# Mutating a minibinder against a *Thiospirochaeta perfilievii* nucleotidyltransferase domain-containing protein

The surface covered by this 76-residue minibinder centred on one helix of its target, a nucleotidyltransferase domain-containing protein from *Thiospirochaeta perfilievii*. Serines and threonines lay among the helix's hydrophobic side chains, and a nearby strand and loop carried aspartates.

Target sequence: MYNYFMSIYEQVVSNITNYVKNDSRIISVYLLGSYAKGTFTSKSDIDIGIIFHNEHLITSLDISSIATDLTYEIGITVDVGVISSKNLVYASEVIYTGKLLYCSNKDLDNLKKANLLGMYHRFNDDRKEILNAYRT

Starting binder: DRLEAVEREAIRYFGPDERVRRLIRQFFRRISKRLRRRPRRERERLIRRMGAVVKELAGTGDLERLFDRLEAIADE

Co-folded model of the target and the binder:
Amino acid sequence: MYNYFMSIYEQVVSNITNYVKNDSRIISVYLLGSYAKGTFTSKSDIDIGIIFHNEHLITSLDISSIATDLTYEIGITVDVGVISSKNLVYASEVIYTGKLLYCSNKDLDNLKKANLLGMYHRFNDDRKEILNAYRT
Amino acid sequence: DRLEAVEREAIRYFGPDERVRRLIRQFFRRISKRLRRRPRRERERLIRRMGAVVKELAGTGDLERLFDRLEAIADE
């Protein structure tokens, strides 16, 4: 059982990397959730987040296609999220706790993350003020 | 579950082969996770609207437009 889980983890990482390295729209891919934390079981979904060059050009169908292809190749359900300013809480989770699986351009990856983190701190300061108002 | 019924209708109208059916199932899995955080009455209202969109677009075969429309509803 223990060696089986380590083999599955290595196969998961290899399959994701081999698939995404051929997609020029992708800057980087991060492992999230139980797989990133090392708490996954045989029933755990694989959660990944993707930073794209131009996330505005990425459709819901595109995301479903990546998730479907990876699920088919791996045999374990893969959930795919877009790391962007549309969900700053999600982006911050990736930045603080995600494991980097693939990166095509480290400078762009760092720039995208730095911009998102800056936006998150402003958003988070605003959100804290709103939440405190509701508590009182 | 009523979202599963909407998914079955989407598969019926847009999923002529197994690859497309897998795309639709994966999409509805994402939608289901997003809707879980909603209050029951709000979730049911959104699902009814999603069902209406599936029927509206059924004759078109436009899966990309369907997904864009349904995701916009889920994001309200």
């Amino acid at each position: 059982m223990y060696n089986y889980f380590m083999s599955i983890y290595e196969q998961v990482v290899s399959n994701i990397t081999n698939y995404v390295k051929n997609d020029s729209r992708i800057i980087s891919v991060y492992l999230l959730g139980s797989y990133a934390k090392g708490t996954f079981t045989s029933k755990s979904d694989i959660d990944i987040g993707i930073i794209f060059h131009n996330e505005h050009l990425i459709t819901s169908l595109d995301i479903s296609s990546i998730a479907t292809d990876l699920t088919y190749e791996i045999g374990i359900t893969v959930d795919v999220g877009v790391i962007s300013s549309k969900n700053l809480v999600y982006a911050s989770e990736v930045i603080y706790t995600g494991k980097l699986l693939y990166c095509s351009n480290k400078d762009l990856d760092n720039l995208k993350k730095a911009n998102l983190l800056g936006m998150y701190h402003r958003f988070n300061d605003d959100r804290k003020e709103i939440l405190n108002a509701y508590r009182t | 579950d009523r979202l599963e019924a909407v998914e079955r209708e989407a598969i019926r109208y847009f999923g002529p082969d197994e690859r497309v059916r897998r795309l639709i199932r994966q999409f509805f899995r994402r939608i289901s996770k997003r809707l879980r955080r909603r209050p029951r009455r709000e979730r049911e209202r959104l699902i009814r609207r999603m069902g209406a969109v599936v029927k509206e677009l059924a004759g078109t075969g436009d899966l990309e437009r369907l997904f864009d429309r349904l995701e916009a509803i889920a994001d309200e």

Binder helix 2 ran across the target helix and reached target Asp45 and Asp79, while binder helix 4 met target Ser60 and Leu61. All structures and outcomes here are model predictions, untested by experiment. Each variant was made from, and compared with, the working design, meaning the best sequence so far.

## E71L

The E71L mutation in helix 4 was predicted to be strongly deleterious. Binder Glu71 had hydrogen-bonded to target Ser60, which a leucine side chain cannot do. Losing that bond may explain why the variant had no reliable binding pose.

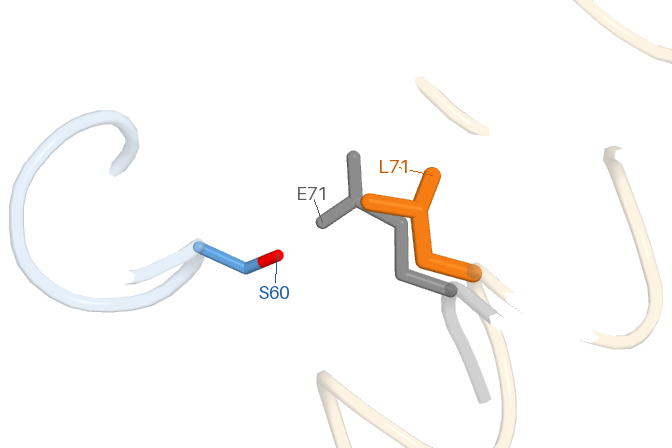
E71L beside target Ser60, with the old side chain gray, the new one orange and the target residue blue. These views use one predicted model apiece and draw its polar contacts as dashes; the text goes by what most predictions agree on, which may be fewer bonds.

## E64M

E64M underperformed in silico. Binder Glu64, in helix 4, had rested against target Leu61. Methionine might seem a natural partner for leucine, yet the variant could not be placed with confidence, and this contact alone does not explain why.

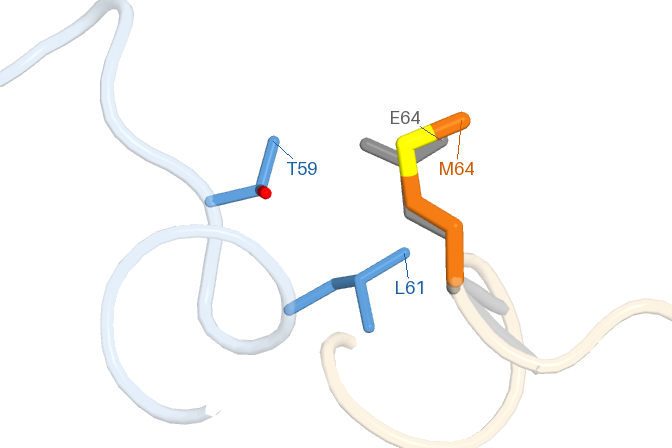
E64M with target Thr59 and Leu61.

## K33N

In helix 2, K33N underperformed by a wide margin in silico. Binder Lys33 had formed a salt bridge with target Asp79. Asparagine, shorter and uncharged, cannot replace that bridge, a likely reason why the complex became uncertain.

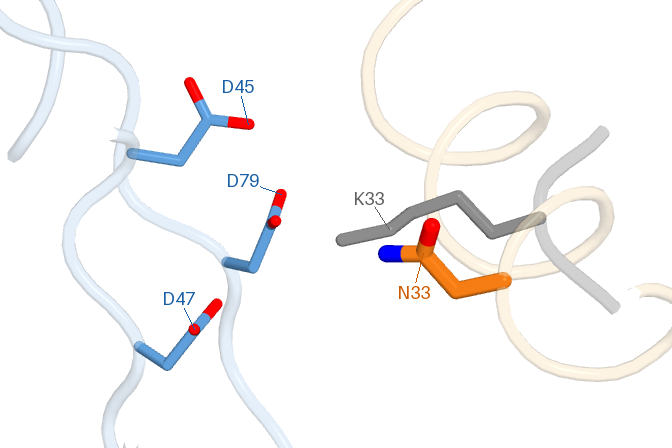
K33N with target Asp45, Asp47 and Asp79.

## R29Q

One helical turn away, R29Q was predicted to be deleterious. Binder Arg29 had bridged target Asp45 and Asp79 while touching target Thr77. No dependable pose emerged with glutamine, suggesting that polarity without positive charge was insufficient at this acidic patch.

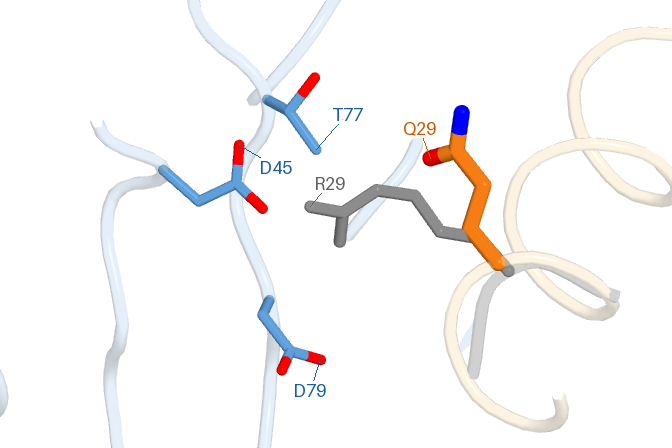
R29Q with target Asp45, Thr77 and Asp79.

## Y13R

Y13R, in helix 1, outperformed the starting sequence in silico and became the working design. Neither tyrosine nor arginine touched the target consistently, although binder Glu71 gained packing against target Ser60. Extra positive charge may have suited the acidic site, but the contacts offered no direct explanation.

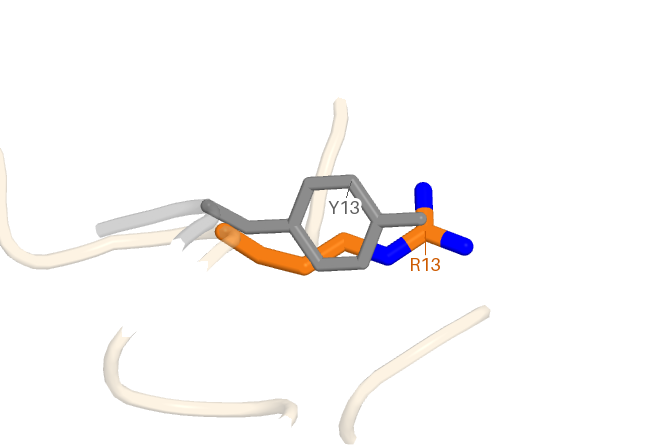
Y13R, with no target residue near enough to draw.

## F67T

The helix 4 mutation F67T was predicted to be highly deleterious. Binder Phe67 had covered target Ser60 and Leu61. Threonine, small and polar, probably supplied too little hydrophobic surface, and the binder's placement became unreliable.

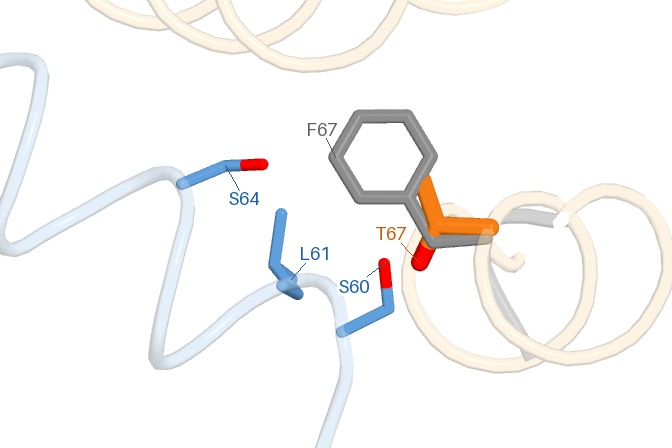
F67T with target Ser60, Leu61 and Ser64.

## R30H

R30H underperformed severely in silico. From helix 2, binder Arg30 had hydrogen-bonded to the target's Ser64 and Ser60 backbone while lying against its Ile63. Histidine probably lacked the reach to span these partners, and no clear binding mode was found.

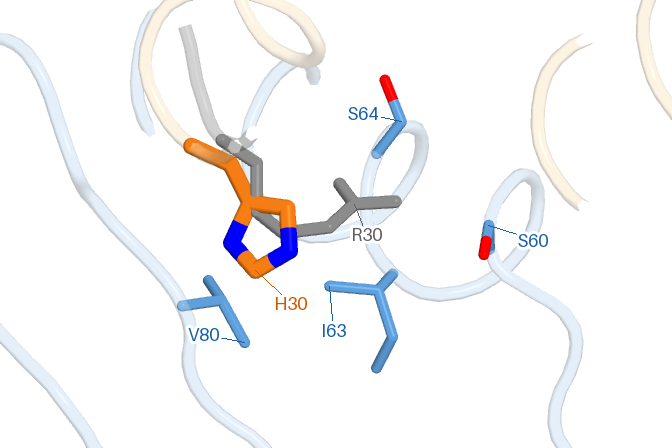
R30H with target Ser60, Ile63, Ser64 and Val80.

## R30D

At the same position, R30D was also predicted to be strongly deleterious. The complex was again poorly defined. Aspartate is short, cannot donate arginine's hydrogen bonds, and may additionally have been repelled by target Asp79.

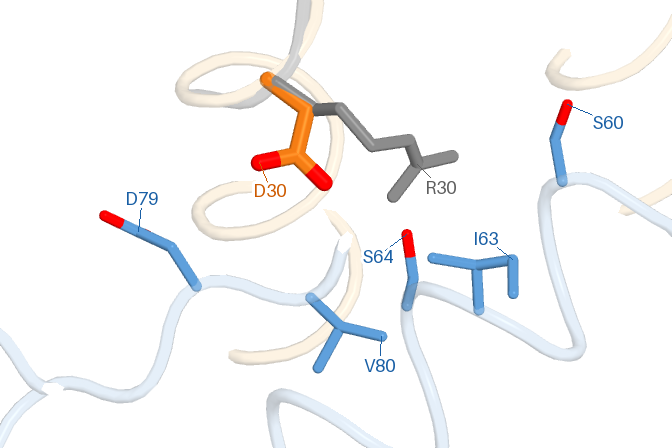
R30D laid onto the earlier design's pose, with target Ser60, Ile63, Ser64, Asp79 and Val80.

## F67L

F67L was predicted to be beneficial and joined Y13R in the working design. Leucine preserved the packing against target Ser60 and Leu61. Meanwhile, binder Glu64 gained a hydrogen bond to target Thr59, and binder Asp68 gained bonds to the side chain and backbone of target Ser60. A smaller residue that, unlike threonine, remained fully hydrophobic may have let helix 4 settle more snugly.

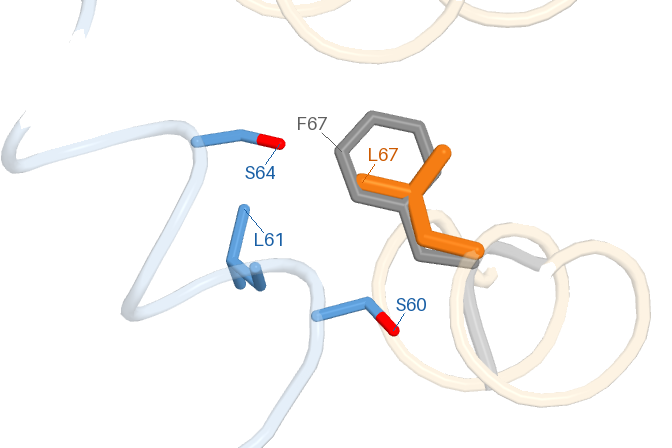
F67L with target Ser60, Leu61 and Ser64.

## L67Q

The L67Q variant greatly underperformed the new working design in silico. Binder Leu67 had contacted target Ser60 and Leu61, whereas glutamine gave no trustworthy pose. Because the two residues are similar in size, polarity was the likelier problem, consistent with the threonine result.

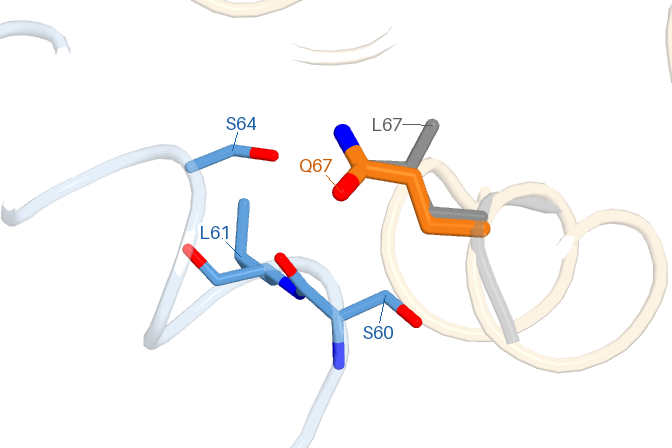
L67Q superimposed on the earlier design's pose, with target Ser60, Leu61 and Ser64.

## R19S

R19S was predicted to be severely deleterious. Binder Arg19 had formed a salt bridge with target Asp69, perhaps anchoring that end of helix 2. Serine has neither the charge nor the length for this role, and the binder's position became uncertain.

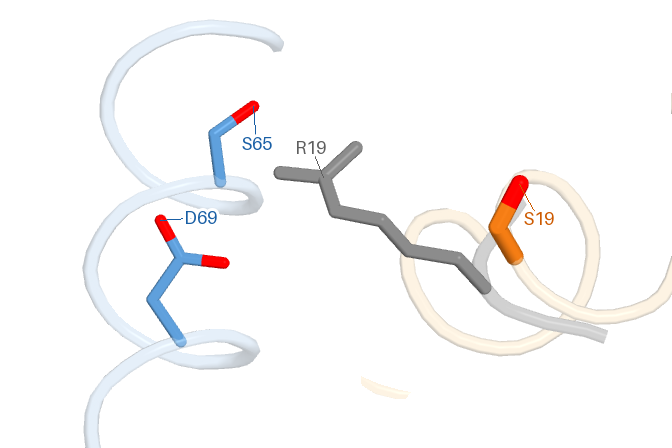
R19S with target Ser65 and Asp69.

## D68N

In helix 4, D68N underperformed sharply in silico. Binder Asp68 had hydrogen-bonded to both the backbone and side chain of target Ser60. Asparagine has nearly the same shape but yielded no convincing complex, suggesting that the charged carboxylate, with its two acceptor oxygens, mattered.

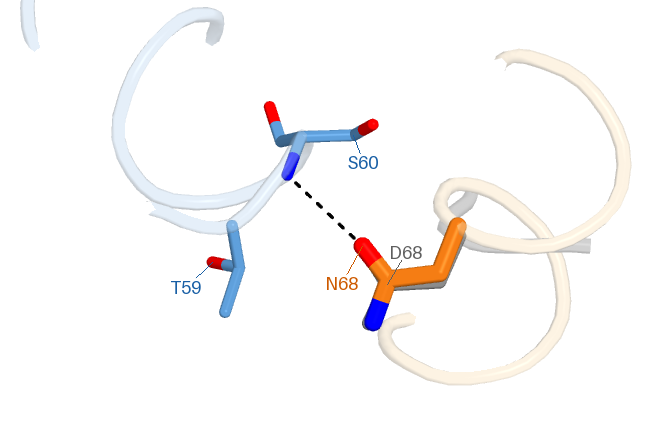
D68N with target Thr59 and Ser60.

## R22L

The helix 2 mutation R22L was predicted to be neutral and was not retained. Binder Arg22 had leaned on target Tyr72, whereas leucine met target Thr68 and Thr71. Binder Arg19 took up contact with target Tyr72, and the backbone of binder Leu23 gained a hydrogen bond to target Thr68, but binder Glu64 lost its packing against target Thr59. These exchanges apparently balanced out.

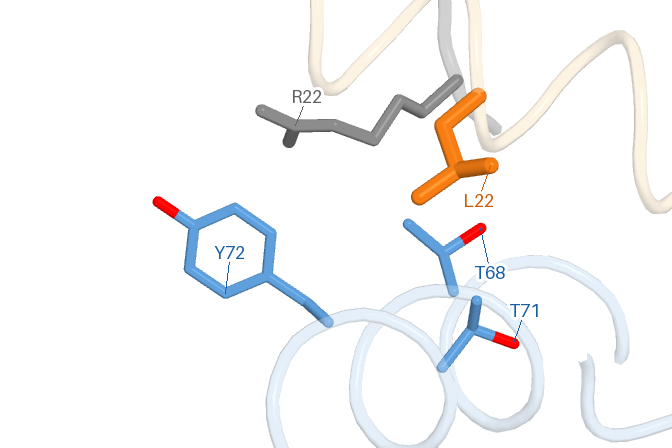
R22L with target Thr68, Thr71 and Tyr72.

## K33R

K33R underperformed heavily in silico. By this stage, binder Lys33 formed salt bridges with both Asp45 and Asp79 of the target. Arginine kept the charge, yet the variant could not be positioned reliably. Together with K33N, this suggested that the site needed lysine's compact charged tip, with the broader guanidinium group fitting poorly.

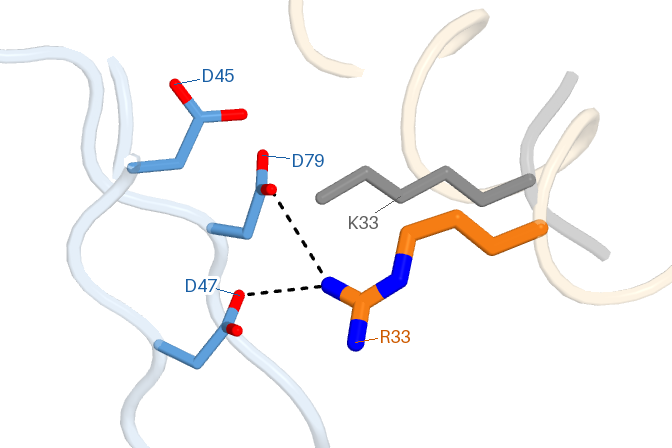
K33R with target Asp45, Asp47 and Asp79.

## L23I

L23I, in helix 2, was predicted to be strongly beneficial and was carried forward. Isoleucine kept leucine's contacts with target Ser64, Ser65 and Thr68 but no longer reached target Leu61. Binder Glu64 also lost its hydrogen bond to target Thr59, and binder Leu67 its contact with target Ser60. These losses do not explain the improvement, though the β-branched side chain may have fitted the target helix better.

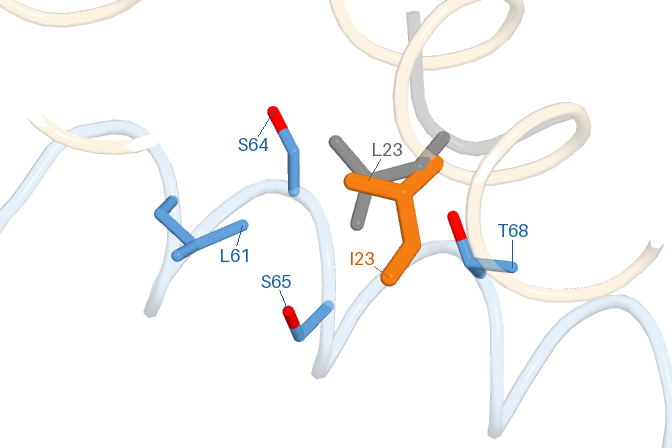
L23I with target Leu61, Ser64, Ser65 and Thr68.

## R29Y

The R29Y mutation was predicted to be highly deleterious. Tyrosine could not reproduce the salt bridges from binder Arg29 to target Asp45 and Asp79, and no well-defined pose remained. As with glutamine, the missing charge was the probable cause, perhaps compounded by the bulky ring.

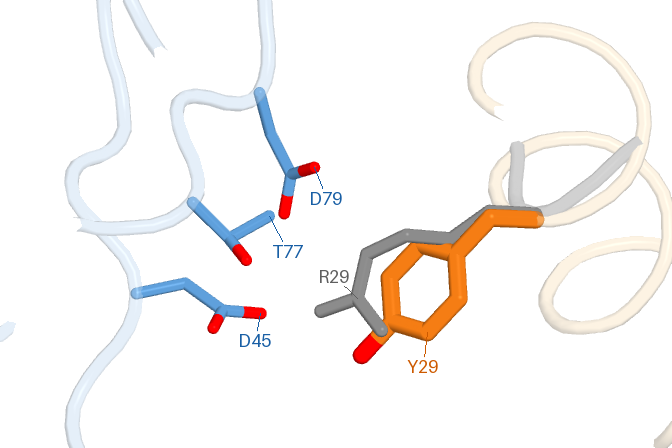
R29Y laid onto the earlier design's pose, with target Asp45, Thr77 and Asp79.

## R22L alongside L23I

Repeated with binder Ile23 in place, R22L was again predicted to be neutral and was left out. Binder Arg22 had contacted target Thr68 and Tyr72, whereas leucine only grazed the threonine. Binder Ile23 gained packing against target Leu61, which may have compensated.

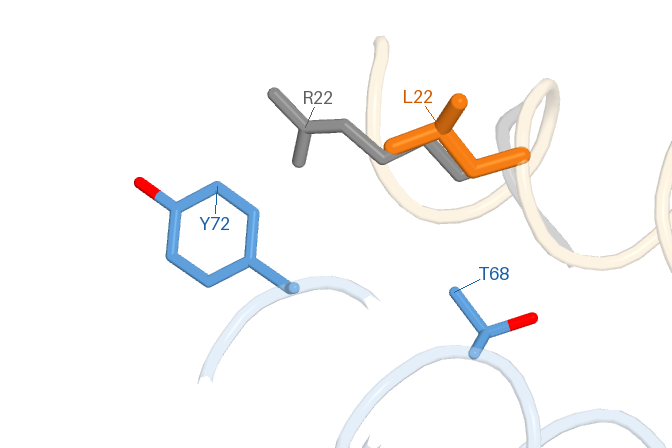
R22L with target Thr68 and Tyr72.

## Y13R, F67L and L23I together

The best design combined Y13R, F67L and L23I. It far outperformed the starting binder in silico, and its interface was predicted with confidence.

Final binder: DRLEAVEREAIRRFGPDERVRRIIRQFFRRISKRLRRRPRRERERLIRRMGAVVKELAGTGDLERLLDRLEAIADE

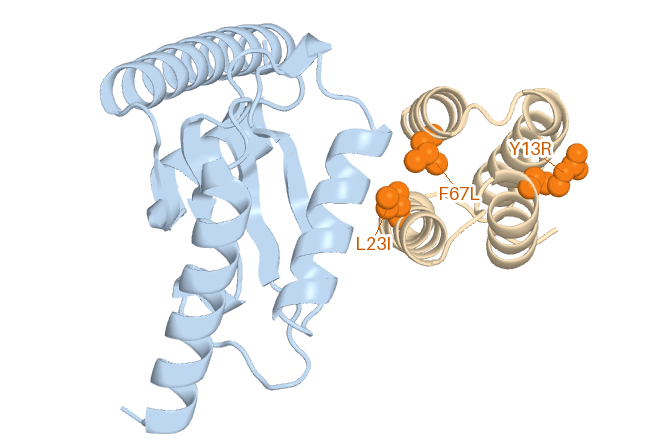
The final complex, with the target pale blue, the binder pale orange and the side chains changed by Y13R, L23I and F67L as orange spheres.

On binder helix 2, the predictions favored positive charges facing the target's aspartates: Arg19 for target Asp69, and Arg29 and Lys33 for target Asp45 and Asp79. They also favored a long hydrogen-bond donor, binder Arg30, at target Ser64, and isoleucine over leucine at binder position 23. Binder position 22 accepted arginine or leucine, and arginine was preferred to tyrosine at position 13, outside the interface.

On binder helix 4, the predictions favored hydrophobic Leu67 against target Leu61, surrounded by carboxylates: binder Glu64 beside target Thr59 and Leu61, and binder Asp68 and Glu71 bonding to target Ser60. They disfavored polar residues at binder position 67, shorter side chains at position 30, and removal of the salt bridges or these carboxylates. Even conservative mutations needed individual scrutiny, since K33R and D68N were predicted to be strongly deleterious while L23I was predicted to be strongly beneficial.